# Reading an antibody interface with SdhE

The starting design is an antibody Fv that has no reliably predicted way of sitting on its target, the gammaproteobacterial FAD assembly factor SdhE.

Target sequence: MAEADRLRWRCRRGMRELDELLIPFYDNRYAGLDQGERLAFERLLEYADQVLLEVLMERMSPSDPDIAHVVAEIRRTVVPAT

Starting design: VH: QVQLVQSGAEVKKPGASVKVSCKASGYTSTSYAINWVRQAPGQGLEWMGWINIRYGITNYAQKVQGRVTMTADTSTSTAYMDLRSLRSDDTAVYYCARGITDLGSVILDVWGQGTTVTVSS VL: DIVMTQTPLSLSVTPGQPASISCKSSQSLLDFNGINNLYWYLQKPGQPPQLLIYKASNRASGVPDRFSGSGSGTDFTLKISRVEAEDVGIYYCMQSLFLPHTFGQGTKVEIK

The predicted pose of the binder on its target:
Amino acid sequence: MAEADRLRWRCRRGMRELDELLIPFYDNRYAGLDQGERLAFERLLEYADQVLLEVLMERMSPSDPDIAHVVAEIRRTVVPAT
Amino acid sequence: QVQLVQSGAEVKKPGASVKVSCKASGYTSTSYAINWVRQAPGQGLEWMGWINIRYGITNYAQKVQGRVTMTADTSTSTAYMDLRSLRSDDTAVYYCARGITDLGSVILDVWGQGTTVTVSS
Amino acid sequence: DIVMTQTPLSLSVTPGQPASISCKSSQSLLDFNGINNLYWYLQKPGQPPQLLIYKASNRASGVPDRFSGSGSGTDFTLKISRVEAEDVGIYYCMQSLFLPHTFGQGTKVEIK
């Protein structure tokens, strides 16, 4: 099984709010990330679901500057236009 | 031997600007952040913000939001902190510190020598 | 913002005696990996801060083993088993779990 398939599976948290952010970001942007960005995204996925939601909703600011960058990229990519 | 070397002391009048430099040596990775921390005379340490060196992403403390710009030049391994509209309570020693990540923890492991900024009329 | 509270703010110690500094955070510093994002710094007179303890209990390189950190969650302690003259300065705890990074008020350690 390819590493990319395992990573996509990790994006599916079973919470609508998270799945609607993480899965589209993975499908549309992950291949275009550099190695540092990919590693930071994988680390972001290690957050517990409640913390991950607070971070992606910008209610908490990560201290890790690479995670902070990836959060900004997720929101730029996936935030609903309407 | 990782080192951060800062620019020299500055004396400024209220309303002026100051730009402090922080040159890194002894490592070539750009996967870190430079944090800026200041210390007013006889006071504790106050975090001002950071810049992610690789991506240029910044975060500024609310107290200085709108007056500070943090930049980096990766070709010279130098970070800059530009503080504008100076006030007398900006008088402090300004430190840069390297923030590295270890298992999700951010560690300020190497500090510059400090740059004294005095703001007086 | 996470508030960091140190006690005492000043400590006068007879050489060779132990010292203990408390740091309390307004919320837990324990992250999703089970790591406490709490750090101790020593600022010797006229010098920048230097890292003593990272992740609550790990000594930084070159730090003597008379320094030890302990605690978890919201309550942390720095201990010096036998204070020496070179240990004089101001000790700060810092959290790096969330921005802004915040410091305790500092504890000044002197030799009497």
């Amino acid at each position: 099984m390819a590493e990319a398939d395992r990573l996509r599976w990790r994006c599916r948290r079973g919470m609508r709010e998270l799945d609607e952010l993480l899965i589209p970001f993975y499908d549309n942007r992950y291949a275009g990330l550099d190695q540092g960005e990919r590693l930071a995204f994988e680390r972001l996925l290690e957050y517990a679901d409640q913390v991950l939601l607070e971070v992606l909703m910008e209610r908490m600011s990560p201290s890790d500057p690479d995670i902070a960058h990836v959060v900004a990229e997720i929101r730029r990519t996936v935030v609903p236009a309407t | 031997q990782v080192q951060l070397v800062q620019s020299g002391a500055e004396v400024k009048k209220p309303g002026a600007s100051v730009k402090v430099s922080c040159k890194a040596s002894g490592y070539t990775s750009t996967s870190y952040a430079i944090n800026w921390v200041r210390q007013a005379p006889g006071q504790g340490l106050e975090w001002m913000g950071w810049i992610n060196i690789r991506y240029g992403i910044t975060n500024y403390a609310q107290k200085v939001q709108g007056r500070v710009t943090m930049t980096a030049d990766t070709s010279t391994s130098t970070a800059y902190m530009d503080l504008r509209s100076l006030r007398s309570d900006d008088t402090a020693v300004y430190y840069c510190a390297r923030g590295i990540t270890d298992l999700g923890s951010v560690i300020l492991d190497v500090w510059g020598q400090g740059t004294t900024v005095t703001v007086s009329s | 913002d996470i508030v960091m509270t140190q006690t005492p703010l000043s400590l006068s110690v007879t050489p060779g005696q132990p010292a203990s500094i408390s740091c309390k955070s307004s919320q837990s510093l324990l992250d999703f990996n089970g790591i406490n994002n709490l750090y101790w710094y020593l600022q010797k007179p006229g010098q920048p801060p230097q890292l003593l303890i990272y992740k609550a209990s790990n000594r930084a390189s070159g730090v003597p083993d008379r320094f030890s950190g302990s605690g978890s969650g919201t309550d942390f302690t720095l201990k010096i088993s036998r204070v020496e003259a070179e240990d004089v300065g101001i000790y700060y705890c810092m959290q790096s779990l969330f921005l802004p990074h915040t410091f305790g008020q500092g504890t000044k350690v002197e030799i009497k």

All structures and effects here come from computational prediction, and none has been confirmed by experiment. Each step mutates the reference, meaning the best design so far, and is compared with it. Numbering runs sequentially along each chain.

## 1. Heavy-chain Gly104Lys/Val106Ile

The predicted effect of heavy-chain Gly104Lys/Val106Ile is negative. The pair adds charge and bulk to CDR-H3, but the antibody docks convincingly neither before nor after, so contacts cannot explain the decline.

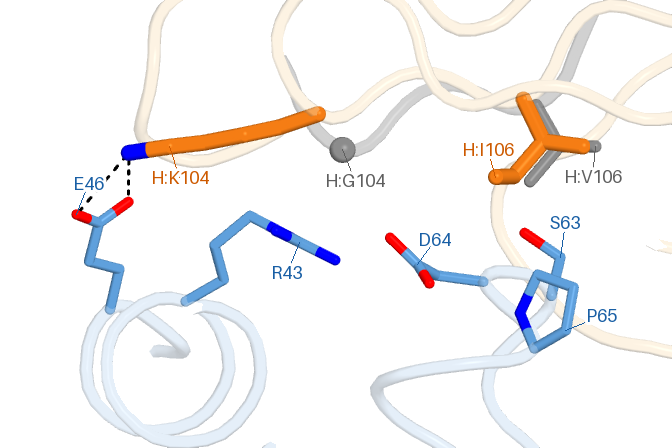
Heavy-chain Gly104Lys/Val106Ile near target Arg43, Glu46 and Asp64, with old side chains gray, new ones orange and target residues blue. In every panel, a dashed line is a polar contact in that particular model; the description keeps to bonds found in a majority of the models.

## 2. Heavy-chain Asn52Ser/Val106Ile

Heavy-chain Asn52Ser/Val106Ile is computed to be unfavorable. A polar CDR-H2 side chain shortens and a hydrophobic CDR-H3 one grows, with the placement still too uncertain to interpret.

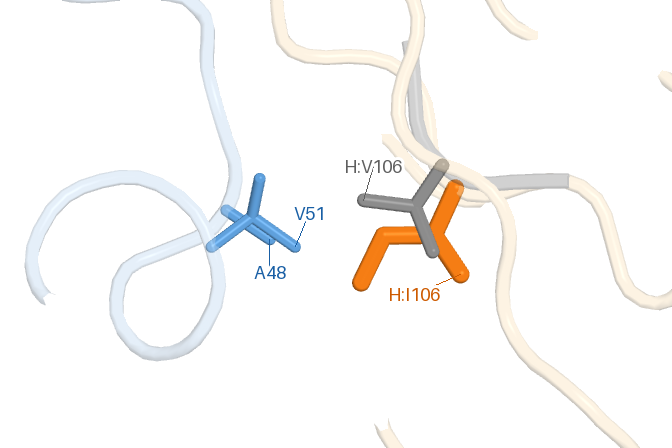
Heavy-chain Val106Ile near target Ala48 and Val51, with the old binder superimposed on the new pose.

## 3. Heavy-chain Arg54Gln/light-chain Phe98His

For heavy-chain Arg54Gln/light-chain Phe98His, the predicted effect is negative. CDR-H2 loses a charge and CDR-L3 takes a more polar ring, but no settled pose emerges. The start remains the reference.

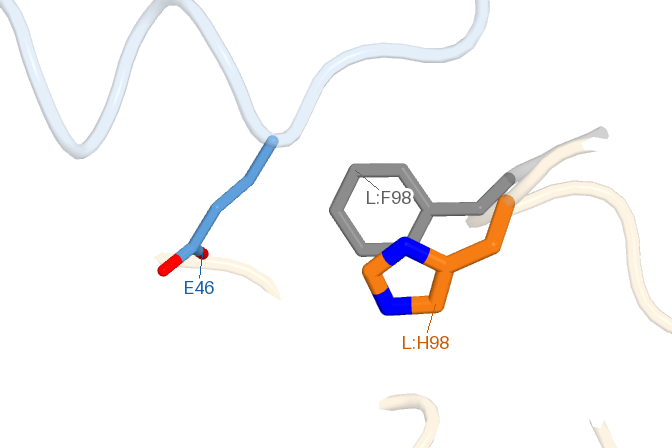
Light-chain Phe98His near target Glu46, with the old binder superimposed on the new pose.

## 4. Heavy-chain Leu103Gly/Gly104His

Heavy-chain Leu103Gly/Gly104His is computed to be strongly favorable and becomes the reference. A defined pose appears, in which CDR-H3 His104 hydrogen-bonds to target Glu46 and the Arg43 backbone and rests against Glu46 and Tyr47. Heavy-chain Gly103 just grazes target Arg43 and Asp64. Removing the leucine may let the loop approach, although this step cannot separate that from the histidine's contribution.

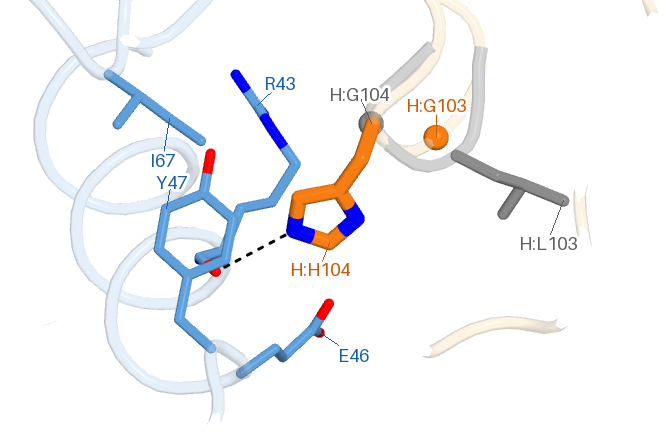
Heavy-chain Leu103Gly/Gly104His beside target Arg43, Glu46 and Tyr47.

## 5. Light-chain Ser96Asp/His101Pro

Light-chain Ser96Asp/His101Pro has a large negative predicted effect. In the reference, both CDR-L3 residues meet target Ser63, the serine through a backbone hydrogen bond and the histidine only lightly. The variant has no dependable pose, perhaps because the charge is poorly accommodated or proline distorts the loop.

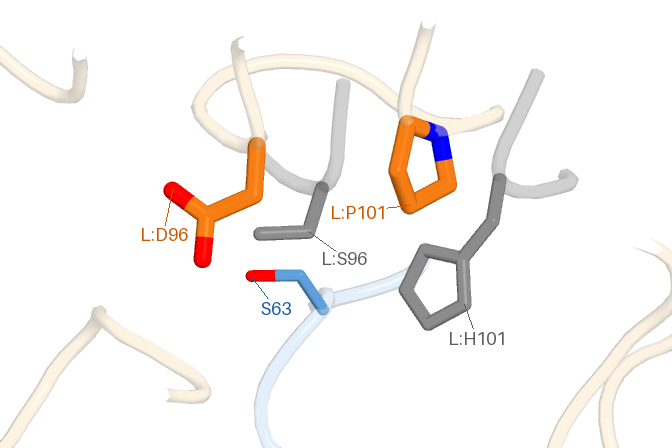
Light-chain Ser96Asp/His101Pro around target Ser63.

## 6. Heavy-chain Ile57Thr/Ile100Pro

The predicted effect of heavy-chain Ile57Thr/Ile100Pro is positive, and both mutations carry forward. In CDR-H2, threonine keeps isoleucine's packing against target His69 and adds a hydrogen bond. The CDR-H3 proline brushes target Pro65, where its predecessor made no lasting contact.

Neighbors shift too. Heavy-chain Trp50 trades target Ala68 for Ser63 and Asp64, heavy-chain Thr101 gains packing against target Pro65, and heavy-chain His104 lets go of target Glu46. The gain could reflect the new bond, a reshaped loop or both.

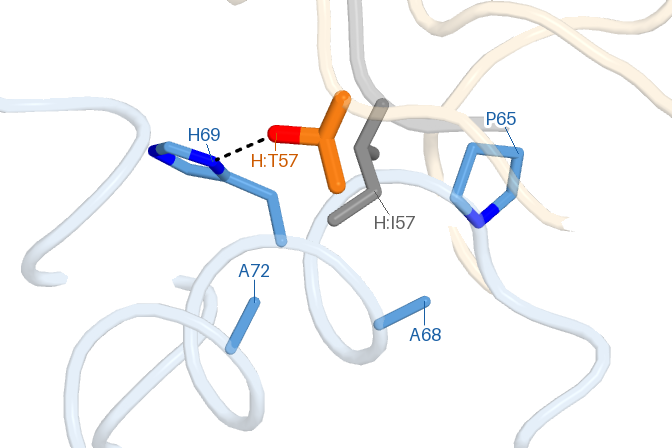
Heavy-chain Ile57Thr near target Ala68, His69 and Ala72.

## 7. Heavy-chain Trp50Arg/Gly103Tyr

Heavy-chain Trp50Arg/Gly103Tyr is computed to be highly unfavorable. The reference's tryptophan covers target Ser63, Asp64 and Pro65, while the glycine backbone hydrogen-bonds to Asp64. The variant's placement becomes uncertain. Arginine probably cannot replace the broad ring, and tyrosine may crowd a close backbone approach.

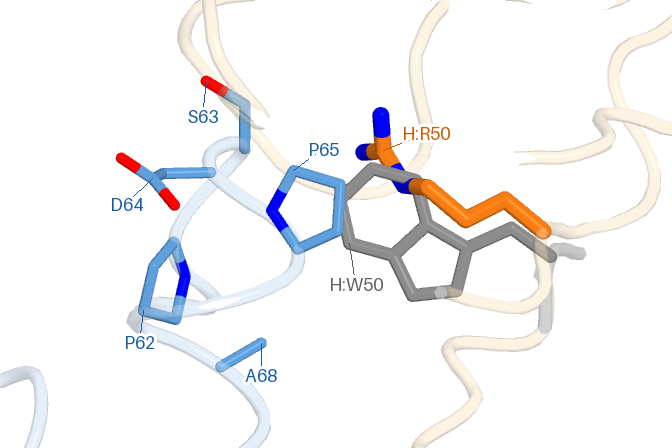
Heavy-chain Trp50Arg overlaid on the earlier pose, beside target Ser63, Asp64 and Pro65.

## 8. Heavy-chain Asp102His/light-chain Leu97His

With heavy-chain Asp102His/light-chain Leu97His, the predicted effect is strongly negative. Heavy-chain residue 102 still skims target Arg43 and Asp66 but no longer Asp64. Light-chain residue 97 goes from a backbone hydrogen bond with target Ser63 to a faint touch, and light-chain Leu99 loses its backbone bond to target Ser61. Loosening of CDR-L3 is a plausible cause, though either mutation could produce it.

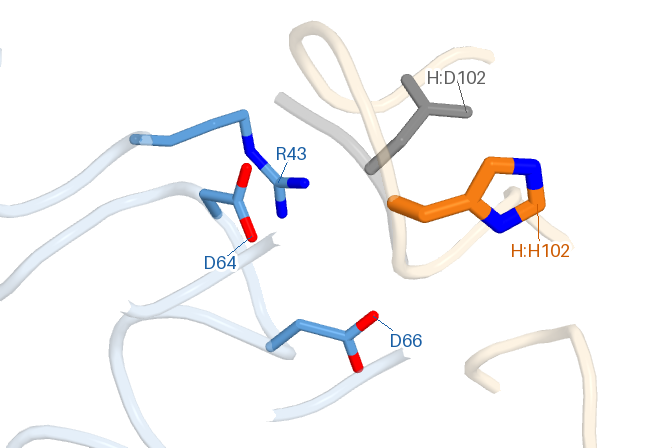
Heavy-chain Asp102His among target Arg43, Asp64 and Asp66.

## 9. Heavy-chain Thr101Met/light-chain Phe98Val

Heavy-chain Thr101Met/light-chain Phe98Val is computed to be very unfavorable. Methionine lies against target Pro65 and Asp66 and makes a backbone bond to Arg43, but forfeits both of threonine's hydrogen bonds to Asp66. Valine scarcely reaches target Met60, where phenylalanine packed, and the light-chain backbone bonds to target Ser61 and Ser63 from Leu99 and Leu97 disappear. Both chains appear to lose anchorage.

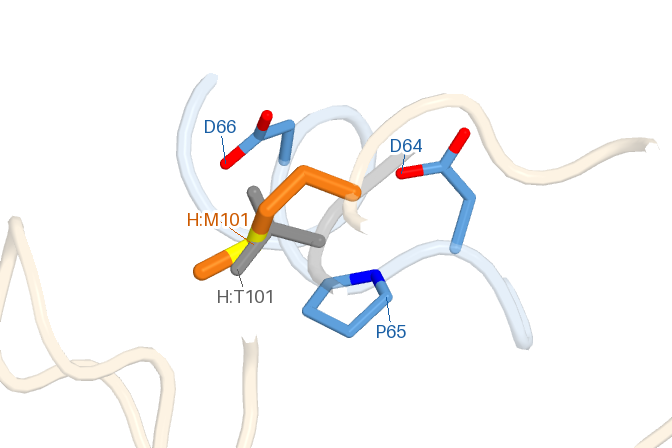
Heavy-chain Thr101Met beside target Asp64, Pro65 and Asp66.

## 10. Heavy-chain Gly103Trp/light-chain Phe32Arg

A large negative effect is predicted for heavy-chain Gly103Trp/light-chain Phe32Arg. Beforehand, the glycine backbone bonds to target Asp64 and the CDR-L1 phenylalanine leans on target Tyr47. Afterward, no reliable pose remains. Crowding in CDR-H3 or loss of the aromatic pairing could be responsible.

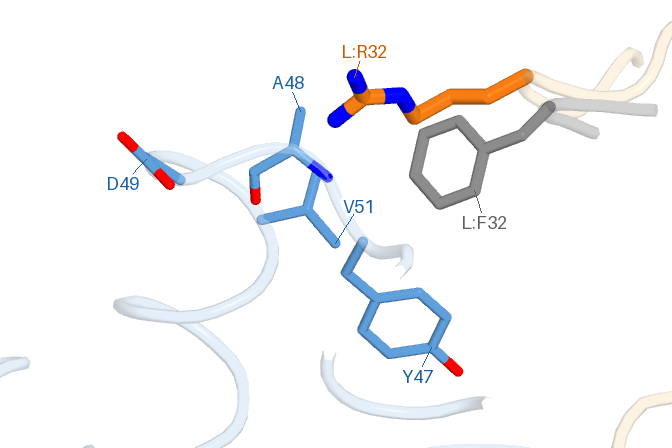
Light-chain Phe32Arg overlaid on the earlier pose, near target Tyr47, Asp49 and Val51.

## 11. Heavy-chain Trp50Arg/Thr101Arg

Heavy-chain Trp50Arg/Thr101Arg is computed to be sharply unfavorable. Both original residues pack against target Pro65, and the threonine also bonds to target Asp66. With two arginines, the docking is unresolved despite the nearby acids, suggesting that fit matters more here than opposite charge.

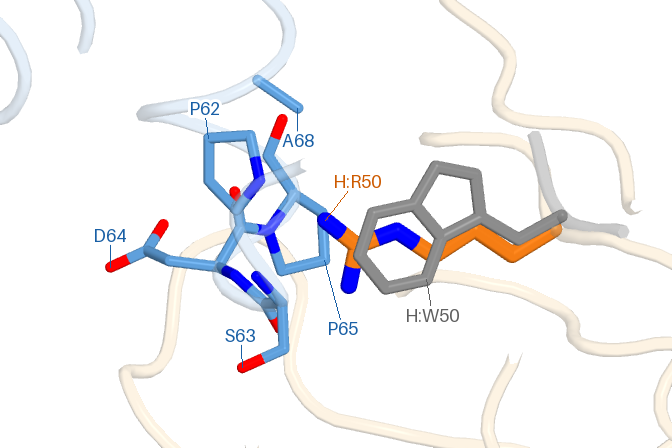
Heavy-chain Trp50Arg overlaid on the earlier pose, along target Pro62 to Pro65.

## 12. Heavy-chain Thr101Asn/His104Gly

Heavy-chain Thr101Asn/His104Gly has a positive predicted effect and becomes the reference. Asparagine keeps the backbone-to-backbone bond with target Asp66 and packs against that residue, giving up threonine's other hydrogen bond and its contact with target Pro65. Heavy-chain His104 has no persistent contact by now, and neither does the restored glycine. The contacts do not explain the gain, but the histidine is evidently dispensable in this setting.

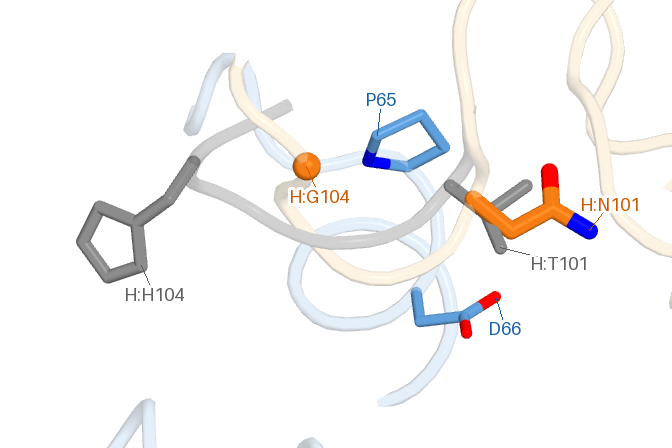
Heavy-chain Thr101Asn/His104Gly with target Pro65 and Asp66.

## 13. Heavy-chain Asn101Glu/light-chain Leu97Phe

The predicted effect of heavy-chain Asn101Glu/light-chain Leu97Phe is strongly negative. Glutamate loses asparagine's hold on target Asp66, plausibly through charge repulsion, while phenylalanine only grazes target Ser63, where leucine made a backbone bond. Heavy-chain Pro100 gains packing against target Pro65, but heavy-chain Asp102 loses its backbone bond to target Arg43.

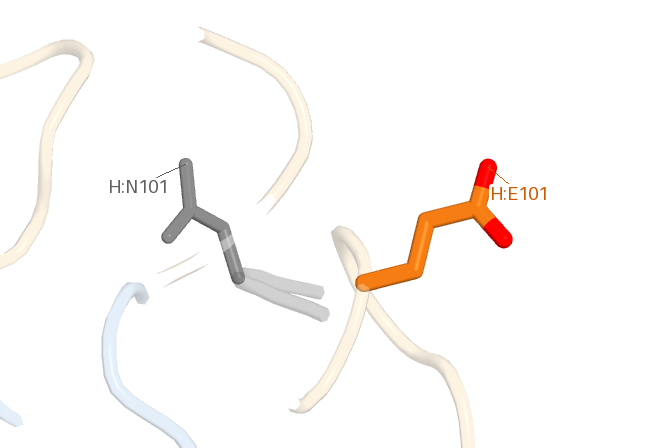
Heavy-chain Asn101Glu, with the old binder superimposed on the new pose and no target residue near enough to draw.

## 14. Light-chain Leu97Phe/Leu99Ala

Light-chain Leu97Phe/Leu99Ala is computed to be highly unfavorable. Both positions keep their backbone bonds, but alanine loses leucine's packing across target Ser61, Pro62 and Ser63. Light-chain His101 gains packing against target Ser63, heavy-chain Trp50 shifts from target Ser63 and Asp64 to Ala68, and heavy-chain Asp102 loses its bond to target Arg43. The CDR-L3 hydrogen bonds seem insufficient without the surrounding fit.

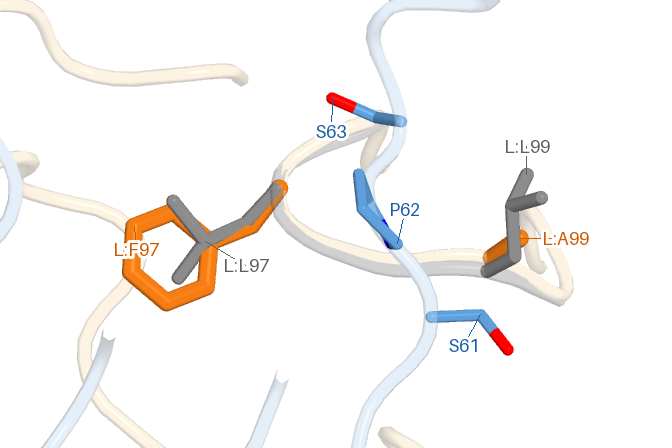
Light-chain Leu97Phe/Leu99Ala along target Ser61, Pro62 and Ser63.

## 15. Heavy-chain Ser29Phe/Asn101Ser

For heavy-chain Ser29Phe/Asn101Ser, the predicted effect is about neutral, and the reference stays. Position 29, in CDR-H1, makes no lasting contact in either form. Heavy-chain Ser101 packs against target Pro65 instead of Asp66 but preserves the backbone bond to Asp66, which may be why it is tolerated.

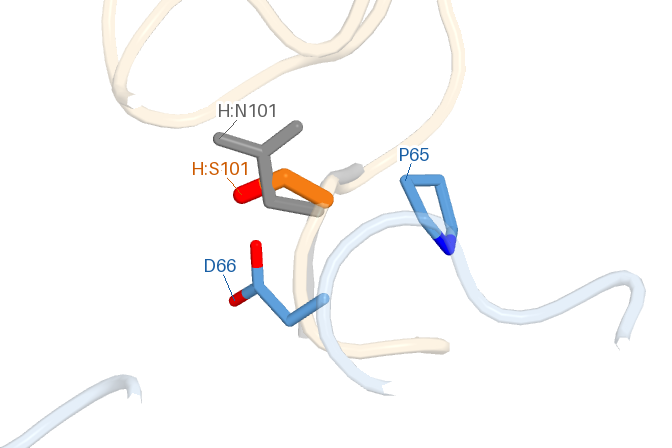
Heavy-chain Asn101Ser beside target Pro65 and Asp66.

## 16. Heavy-chain Asn52Ser/Tyr55Phe

Heavy-chain Asn52Ser/Tyr55Phe carries a large negative predicted effect. In the reference, the asparagine rests on target Pro65 and hydrogen-bonds to its backbone and to Asp66. The tyrosine bonds to target Asp34 and packs against Asp34, Glu37 and His69. The variant has no clear pose, possibly because serine falls short or because phenylalanine lacks the hydroxyl.

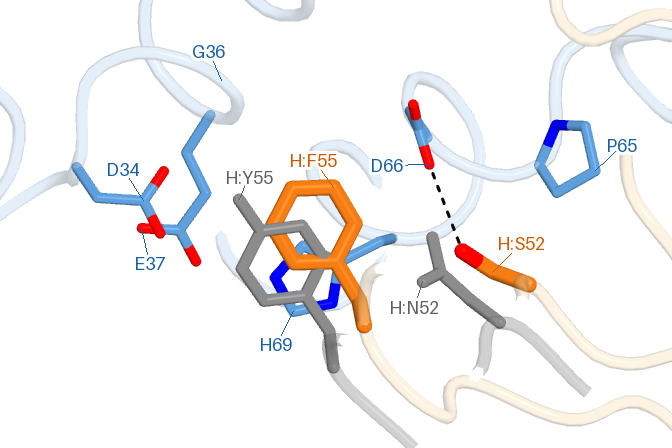
Heavy-chain Asn52Ser/Tyr55Phe near target Asp34, Glu37, Pro65, Asp66 and His69.

## 17. Light-chain Ser96Asn/Leu97His

Light-chain Ser96Asn/Leu97His is computed to be essentially neutral and is not kept. Both positions retain their bonds to target Ser63, which use the backbone and so can survive a side-chain change. The drop in step 8 may therefore owe more to heavy-chain Asp102His, although the backgrounds differ.

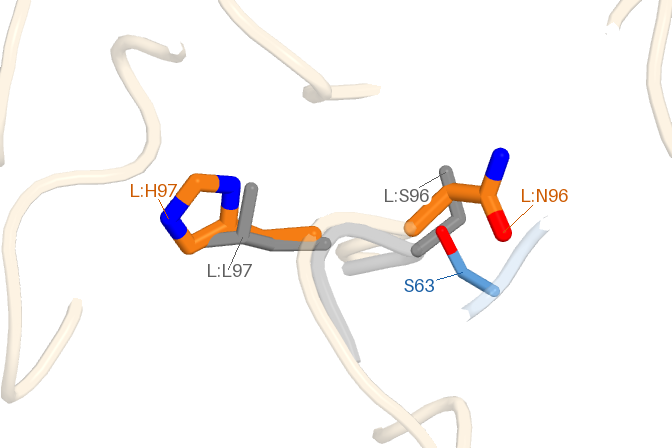
Light-chain Ser96Asn/Leu97His beside target Ser63.

## 18. Heavy-chain Thr57Leu/light-chain Ser96Thr

The predicted effect of heavy-chain Thr57Leu/light-chain Ser96Thr is strongly negative. The original residues bond to target His69 and Ser63 respectively, whereas the variant cannot be placed reliably. Leucine has no hydroxyl to offer the histidine, and a branched threonine may disturb CDR-L3.

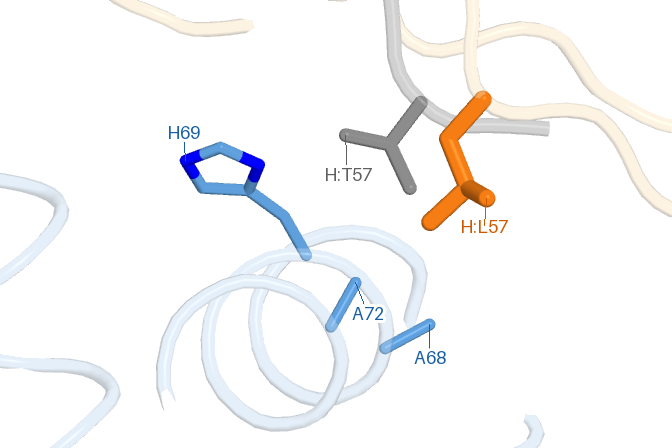
Heavy-chain Thr57Leu near target Ala68, His69 and Ala72.

## What SdhE wants from a binder

The best design comes from step 12 and is computed to be far more favorable than the start. It carries heavy-chain Ile57Thr/Ile100Pro/Thr101Asn/Leu103Gly, with position 104 back to glycine and the light chain unchanged.

Final design: VH: QVQLVQSGAEVKKPGASVKVSCKASGYTSTSYAINWVRQAPGQGLEWMGWINIRYGTTNYAQKVQGRVTMTADTSTSTAYMDLRSLRSDDTAVYYCARGPNDGGSVILDVWGQGTTVTVSS VL: DIVMTQTPLSLSVTPGQPASISCKSSQSLLDFNGINNLYWYLQKPGQPPQLLIYKASNRASGVPDRFSGSGSGTDFTLKISRVEAEDVGIYYCMQSLFLPHTFGQGTKVEIK

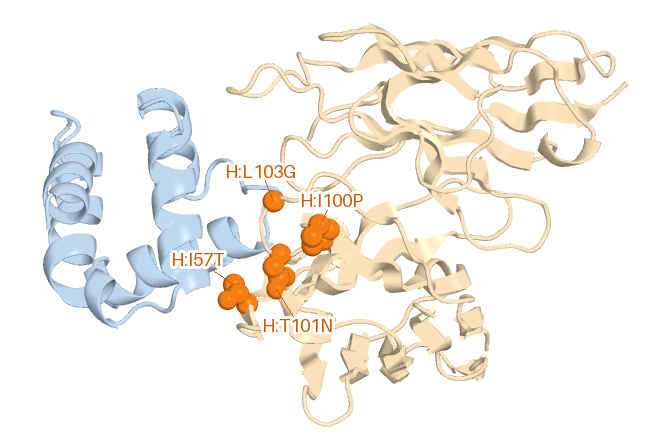
The final complex, with the target pale blue, the binder pale orange and side chains that differ from the start as orange spheres.

The predictions favor a binder that grips the target from Met60 to His69 with both chains. On the heavy chain, Ala33, the broad ring of Trp50 and the amide of Asn52 gather around target Pro65. Hydroxyl-bearing heavy-chain Tyr55 and Thr57 suit target Asp34 and His69. CDR-H3 fares best with Pro100, Gly103 and a compact, neutral polar residue at 101, such as asparagine or serine, with its backbone bonding to target Asp66 and Arg43.

On the light chain, the favored arrangement pairs aromatic Phe32 with target Tyr47 and Phe98 with target Val51 and Met60. Hydrophobic light-chain Leu99 covers target Ser61 to Ser63, while the backbone at light-chain 96 and 97 holds target Ser63.

Because the mutations come in pairs, individual liabilities remain inferences. The predictions disfavor heavy-chain variants with arginine at 50, long or charged residues at 101, bulk at 103 or fewer hydrogen-bonding groups in CDR-H2. They also disfavor light-chain variants that place phenylalanine at 97 or give up the large hydrophobic side chains at 32, 98 or 99.